A phenylalanine on a helix of NusB, a transcription antitermination protein from Mycoplasmatota, lies cradled among the side chains of a 66-residue helical minibinder. All structures and effects described here are model-based predictions, untested by experiment.

The NusB target: MTQTTNKKYPFSKRRIHRMELVSLIYTYELFDSKINTNEIFASYNLSSEQITILEAIEKKYEILQKLIINFIGQNWTWTRILPLIRSILLLGTWELLITDNKIVIDEMVSMTKDYTLENDNEYKFVNAVLDKINQFYEDENLKAYKKTIKNPKTLKEV

The starting binder: MSARREEIIRRARQILMRHNQAALEQFVEAYENGPGGEDARERFVRQSNAIFASPEYLALLDELRQ

Modelled complex:
């Protein structure tokens, strides 16, 4: 069974939800404003999953930003990144913790292409940064796993 | 700097958000029913950027200067 999808949308619902999230984050990044989920929720009906994601990004913004900065290279600064690209990176950095990495990176790269048309630097930049962040997350998980194997009692923790 | 400036910026965000939502809805529709994905994408980008030249948005920027 190689094809089982029953959803026939122009875009997947998840893709549309991601573009909505990027658009919301973008309006804050454009003005260098702190994301304010109370402001957003007063004006917009979002799914419970979208709400959870925005609250997480609001709360963890500085950590997410520092991770992105760590992997953008010496010739880049946060303010030189286009606000829309910052928004895609913020969402992608968070989603890599909770969603399959190939799905997240594919979605963020595809959205970048949609917003930037033919600018090869933008989607390649997004791909490179998220790939490095994903590798960082995988390295951290491997460290935790090795610690668990070395101490079998931790394998029984719930 | 101030509650007034923050309120004007908040209003600008709301205008951008409504505009961007409308552009997204049109992009999704055009992508499904349009003659080609590249044409729909170009319209989406052009539409998304058009707000920055609009009288409504420019009026808010003028308020920020005052």

Every change is to the binder, and each mutant is built on and compared with the best design so far, initially the starting binder.

Valine 28 touches target Phe11 and Ile16, glutamate 42 target Leu117, and phenylalanine 44 target Met19 and Tyr115. True or false: changing valine 28 to methionine, glutamate 42 to methionine and phenylalanine 44 to tyrosine leaves predicted binding about equal?

Prediction: False; the mutant binds far worse and cannot be placed reliably. Larger side chains at 28 and 44 may crowd the interface, but no single change can be blamed.

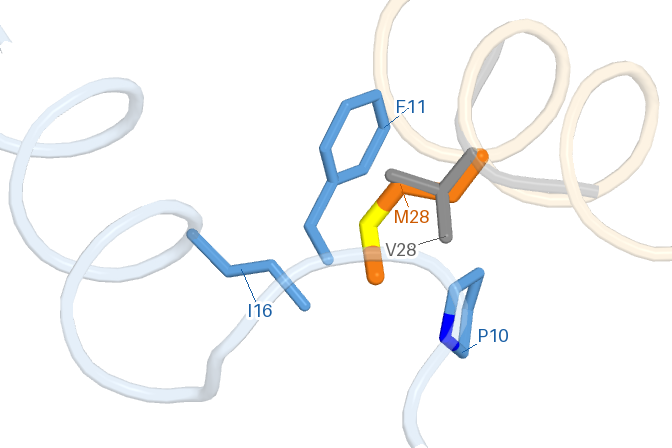
Valine 28 to methionine, overlaid on the earlier pose, with the old side chain gray, the new one orange and target Pro10, Phe11 and Ile16 blue. Here and below, any dashes link polar atoms that lie close in one sampled model; only those that persist from model to model count as bonds in the text.

Methionine 17 lies against target Leu24, Thr27 and Tyr44, and phenylalanine 27 against target Phe11, Met19 and Asp114. Does changing methionine 17 to arginine and phenylalanine 27 to methionine make the modelled association less stable?

Prediction: Yes, much less stable, with no dependable binding mode. Disturbing two largely nonpolar contacts together may be too costly.

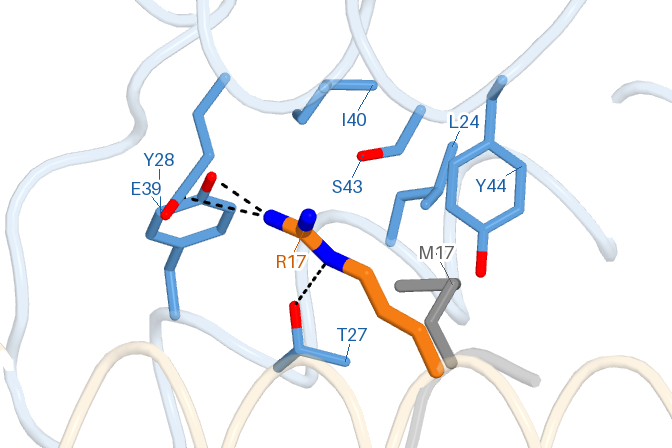
Methionine 17 to arginine, near target Leu24, Thr27 and Tyr44.

Isoleucine 9 touches target Phe31, and glutamine 14 hydrogen-bonds to target Tyr44. Would a mutant changing isoleucine 9 to leucine and glutamine 14 to arginine be preferred for engaging the target?

Prediction: No, the starting binder binds far better. The mutant's placement is uncertain, so contacts cannot explain the loss.

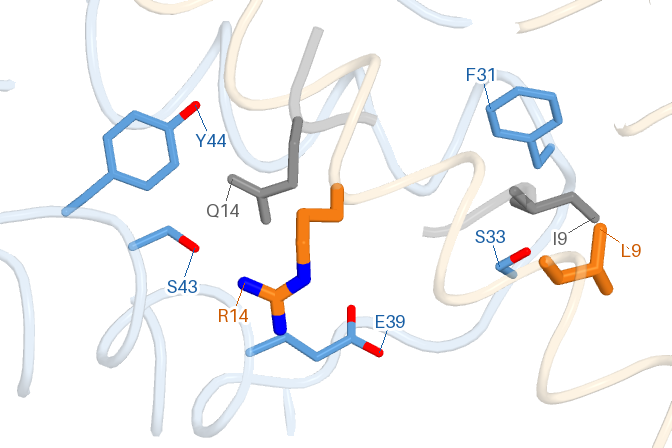
Glutamine 14 to arginine and isoleucine 9 to leucine, near target Phe31, Glu39 and Tyr44.

Leucine 16 meets target Phe31, and tyrosine 31 meets target Phe11. Would changing leucine 16 to phenylalanine and tyrosine 31 to phenylalanine give a better predicted binder?

Prediction: No, a far worse one, with no convincing fit. The bulkier ring at 16 or the missing hydroxyl at 31 could be responsible.

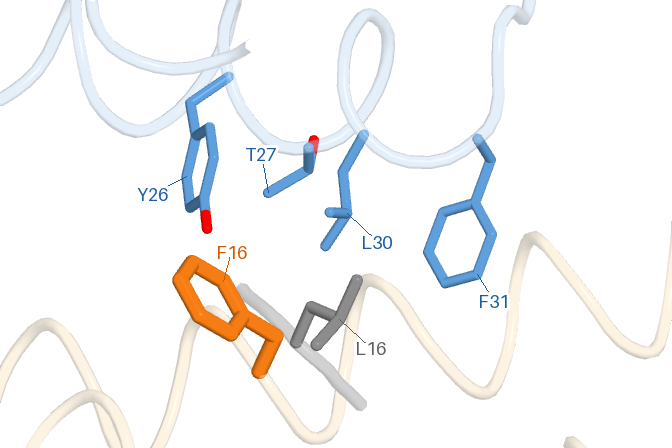
Leucine 16 to phenylalanine, near target Tyr26, Thr27, Leu30 and Phe31.

Glycine 37 makes no consistent target contact. Is changing glycine 37 to aspartate predicted to strengthen or weaken binding?

Prediction: It strengthens binding and is carried forward. The aspartate only grazes target Lys8, while binder Glu32 gains a hydrogen bond to the backbone of target Phe11. Charge attraction or a steadier second helix may help.

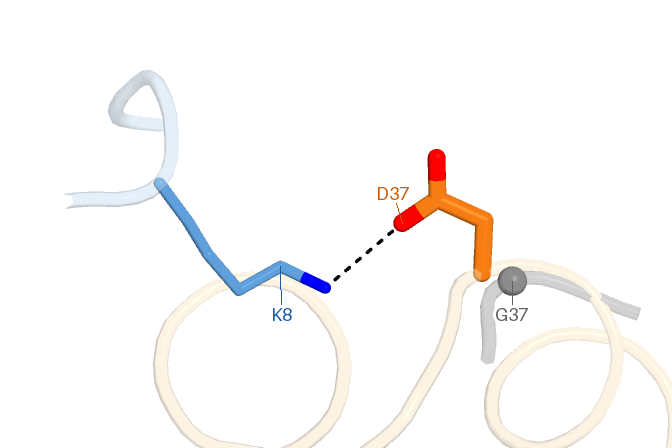
Glycine 37 to aspartate, near target Lys8.

Leucine 24 rests on target Met19 and Glu20, and valine 45 on target Tyr115 and Leu117. Does changing leucine 24 to tyrosine and valine 45 to serine improve modelled binding?

Prediction: No, binding drops sharply, and no trustworthy complex emerges. Tyrosine may be too large here, or serine too small and polar.

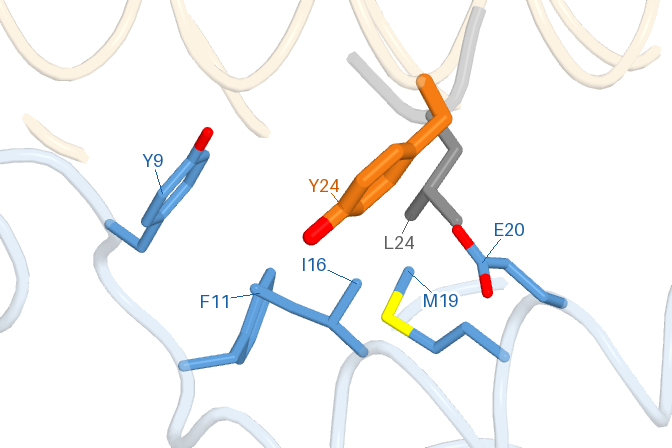
Leucine 24 to tyrosine, near target Ile16, Met19 and Glu20.

Tyrosine 31 touches target Phe11 and makes a backbone hydrogen bond to target Lys8; serine 48 has no regular partner. True or false: changing tyrosine 31 to arginine and serine 48 to arginine leaves predicted binding about equal?

Prediction: False; the mutant binds better, and both changes are kept. Binder Arg31 lies along target Pro10 and Phe11 and hydrogen-bonds to the backbone of target Tyr9. Binder Arg48 rests against target Tyr115 and bonds to its backbone. Arginine's long stem and hydrogen-donating tip plausibly suit both sites, outweighing the loss of binder Glu32's hydrogen bond and some packing by binder Val45 and Phe52.

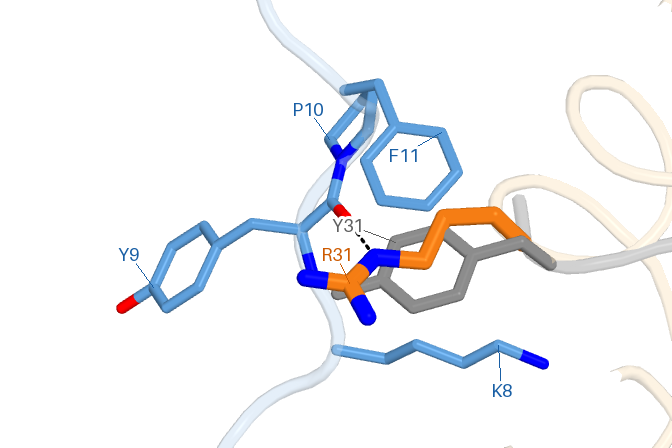
Tyrosine 31 to arginine, near target Lys8, Tyr9, Pro10 and Phe11.

Arginine 13 spans target Thr27, Tyr28 and Phe31, with a hydrogen bond to target Ser33 and a salt bridge to target Glu39. Does changing arginine 13 to lysine make the modelled association less stable?

Prediction: No, stability is about the same, and arginine stays. Lysine reproduces these contacts, suggesting that either long, positive side chain serves.

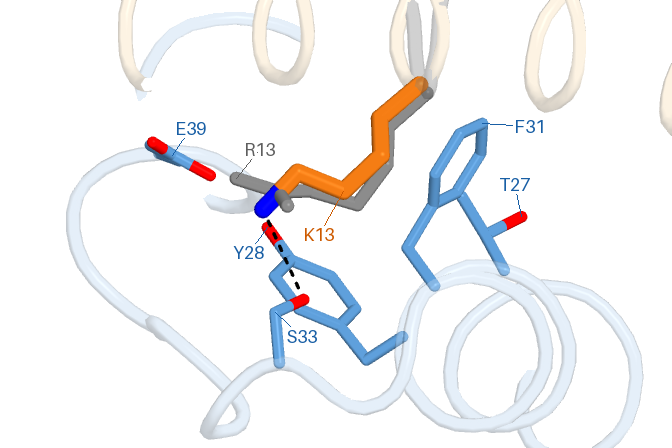
Arginine 13 to lysine, near target Tyr28, Phe31, Ser33 and Glu39.

Arginine 13 pairs with target Glu39, and arginine 31 holds the target loop from Tyr9 to Phe11. Would a mutant changing arginine 13 to phenylalanine and arginine 31 to glycine be preferred?

Prediction: No, the best design so far binds far better. The mutant has no reliable placement, perhaps because phenylalanine cannot form a salt bridge and glycine offers no side chain for packing.

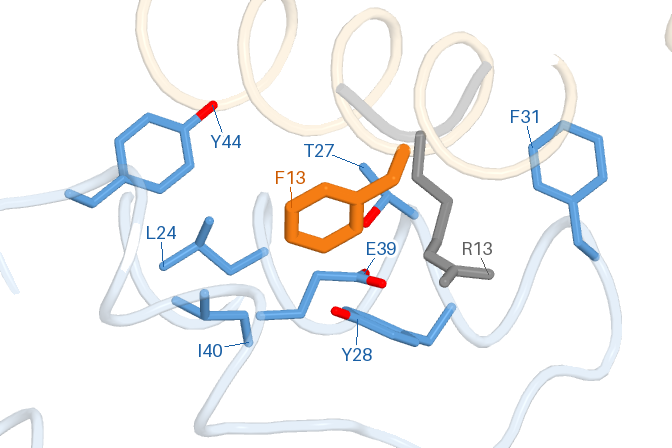
Arginine 13 to phenylalanine, overlaid on the earlier pose, near target Tyr28, Phe31 and Glu39.

Isoleucine 9 and tyrosine 57 both touch target Phe31, while serine 54, in a loop, has no lasting contact. Would changing isoleucine 9 to lysine, serine 54 to asparagine and tyrosine 57 to phenylalanine give a better predicted binder?

Prediction: Yes, a better binder, and all three are carried forward. Binder Lys9 and Phe57 still touch target Phe31, now joined by binder Leu61 and Leu64, while the asparagine stays unengaged. The third helix may settle more closely around the ring, though no single change can be credited.

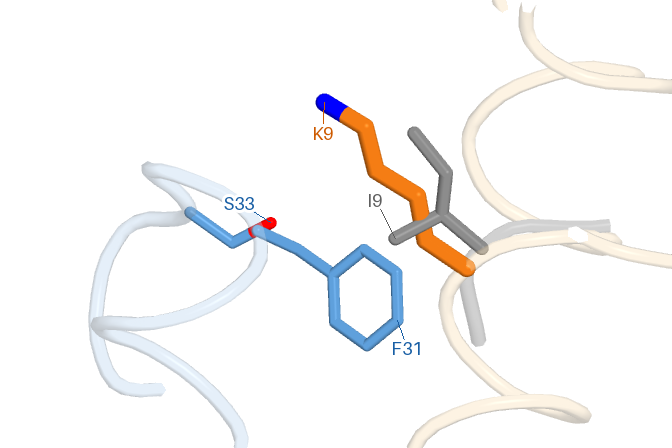
Isoleucine 9 to lysine, near target Phe31 and Ser33.

Methionine 17 now contacts target Ser23, Leu24, Thr27 and Tyr44. Is changing methionine 17 to arginine alone predicted to strengthen or weaken binding?

Prediction: Neither; binding is about the same, and methionine stays. Arginine touches target Leu24, Ser43 and Tyr44, and a hydrogen bond to that serine may offset lost packing. This casts suspicion on phenylalanine 27 to methionine in the earlier pairing, although the surrounding design has since changed.

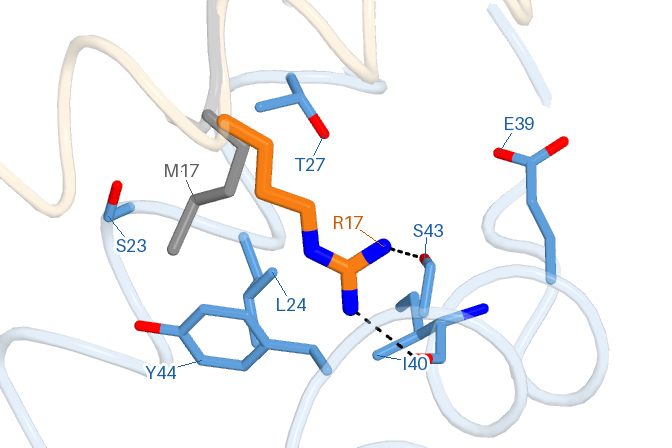
Methionine 17 to arginine, near target Leu24, Ser43 and Tyr44.

Methionine 17 occupies that same patch, and glutamate 38 has no consistent partner. Does changing methionine 17 to arginine and glutamate 38 to valine improve modelled binding?

Prediction: No, it stays about level, and neither is kept. Arginine retains target Leu24 and Tyr44 and forms a salt bridge with target Glu39, while valine touches target Glu118. These gains may merely balance the packing given up.

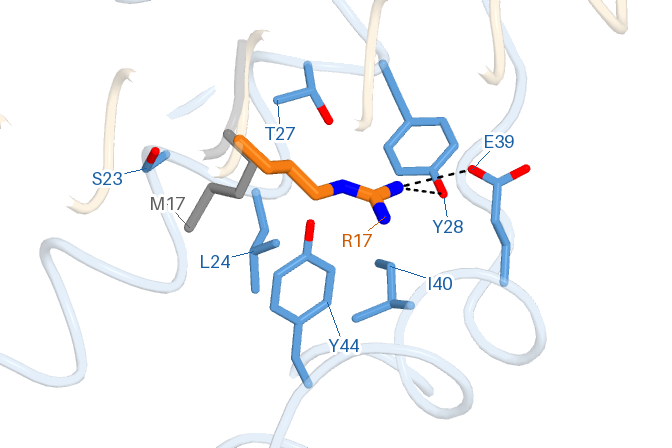
Methionine 17 to arginine, near target Leu24, Glu39 and Tyr44.

Glutamine 21 grazes target Glu20, and arginine 43 makes no lasting contact. True or false: changing glutamine 21 to arginine and arginine 43 to aspartate leaves predicted binding about equal?

Prediction: True, and neither is kept. Binder Arg21 reaches target Tyr44 as binder Met17 loses it, apparently an even trade. The aspartate finds no partner.

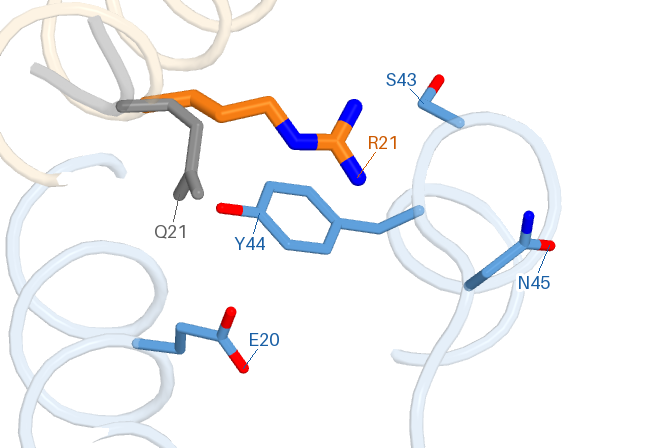
Glutamine 21 to arginine, near target Glu20 and Tyr44.

Glycine 34, in a loop, makes a backbone hydrogen bond to target Lys8, and glutamate 42 brushes target Leu117. Does changing glycine 34 to alanine and glutamate 42 to lysine make the modelled association less stable?

Prediction: No, stability is similar, and neither is kept. Alanine loses the bond, while lysine still brushes target Leu117. A new salt bridge from binder Arg41 to target Glu118 may compensate.

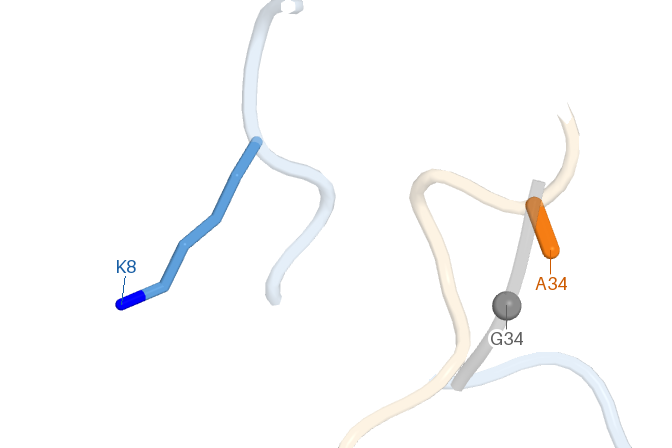
Glycine 34 to alanine, near target Lys8.

Glutamine 21 skims target Glu20, and phenylalanine 52 rests on target Leu30. Would a mutant changing glutamine 21 to lysine and phenylalanine 52 to glycine be preferred?

Prediction: No; neither design binds better, so the best design so far stands. Lysine takes over target Tyr44 from binder Met17, and glycine gives up target Leu30, suggesting that this contact is dispensable.

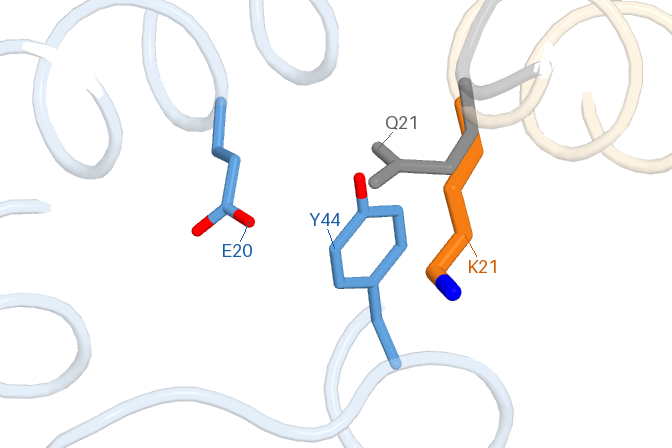
Glutamine 21 to lysine, near target Glu20 and Tyr44.

Lysine 9 touches target Phe31, arginine 10 target Glu39, and phenylalanine 44 target Met19, Asp114 and Tyr115. Would changing lysine 9 to glutamine, arginine 10 to glycine and phenylalanine 44 to isoleucine give a better predicted binder?

Prediction: No, a far worse one. Glutamine keeps its contact, but glycine and isoleucine lose theirs, and binder Arg41 loses its salt bridge to target Asp114. The shorter side chains probably leave gaps.

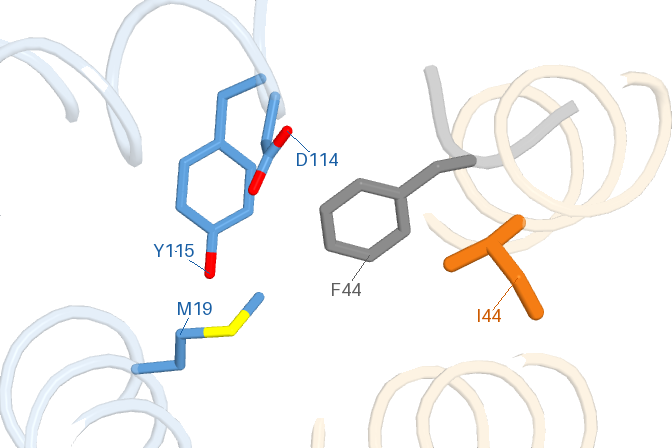
Phenylalanine 44 to isoleucine, near target Met19, Asp114 and Tyr115.

Lysine 9 and arginine 13 meet target Phe31, the arginine also bonds to target Ser33 and Glu39, and glycine 34 bonds to target Lys8. Is changing lysine 9 to glutamate, arginine 13 to alanine and glycine 34 to serine predicted to strengthen or weaken binding?

Prediction: It weakens binding greatly, leaving no credible complex. Losing the arginine's reach and adding negative charge near target Glu39 are plausible causes.

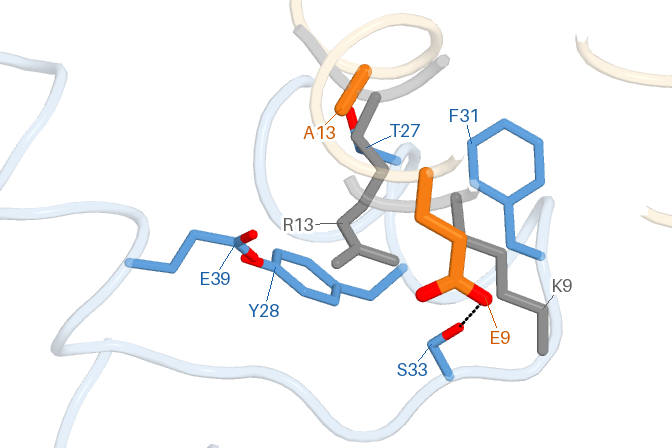
Arginine 13 to alanine and lysine 9 to glutamate, near target Phe31, Ser33 and Glu39.

Glutamine 47, on the second helix, has no regular target contact. Does changing glutamine 47 to serine improve modelled binding?

Prediction: No, it stays about the same, and glutamine remains. Serine is also unengaged, and the hydrogen bonds that shift elsewhere appear to balance out.

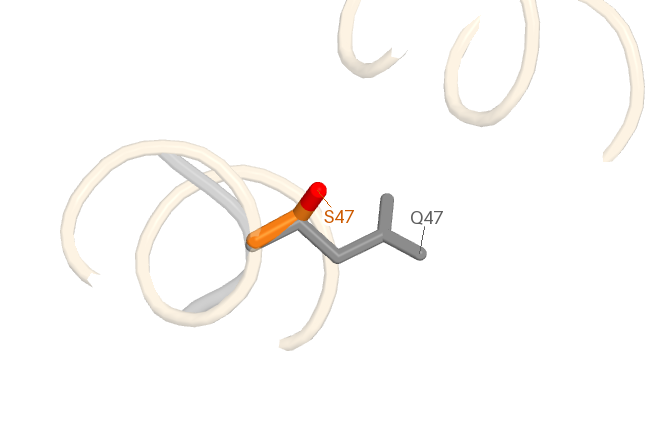
Glutamine 47 to serine, with no target residue close enough to draw.

The best design overall: MSARREEIKRRARQILMRHNQAALEQFVEARENGPGDEDARERFVRQRNAIFANPEFLALLDELRQ

It carries Lys9, Arg31, Asp37, Arg48, Asn54 and Phe57, and is predicted to bind far better than the start, through a confidently modelled interface.

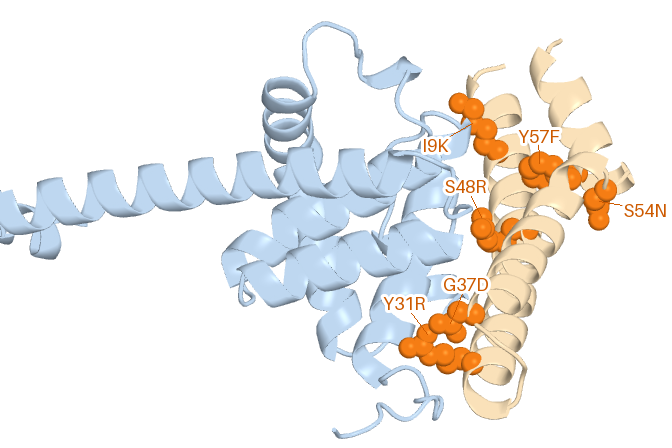
The final complex, with the target pale blue, the binder pale orange and side chains that differ from the start as orange spheres.

The predictions favor surrounding target Phe31 with nonpolar surface, supplied by binder Ala12, Phe57, Leu61, Leu64 and probably the stem of Lys9. Beside it, they favor arginine or lysine at binder position 13 to reach target Glu39. Binder Leu24, Phe27, Val28 and Phe44 provide hydrophobic cover for target Phe11, Ile16, Met19 and Tyr115. Around that patch, the favored design has arginines at 31 and 48 bonding to the target backbone, Arg41 paired with target Asp114, and aspartate at 37 near target Lys8.

Binder positions 17, 21, 43, 47 and 52 appear more tolerant. The predictions argue against adding bulk at 16, 24 or 28, replacing the phenylalanines at 27 or 44, putting arginine at 14, stripping the charge from 13, or placing very small residues at 10, 31 or 45. Each of these cautions rests on mutants with several changes, so the individual costs remain uncertain.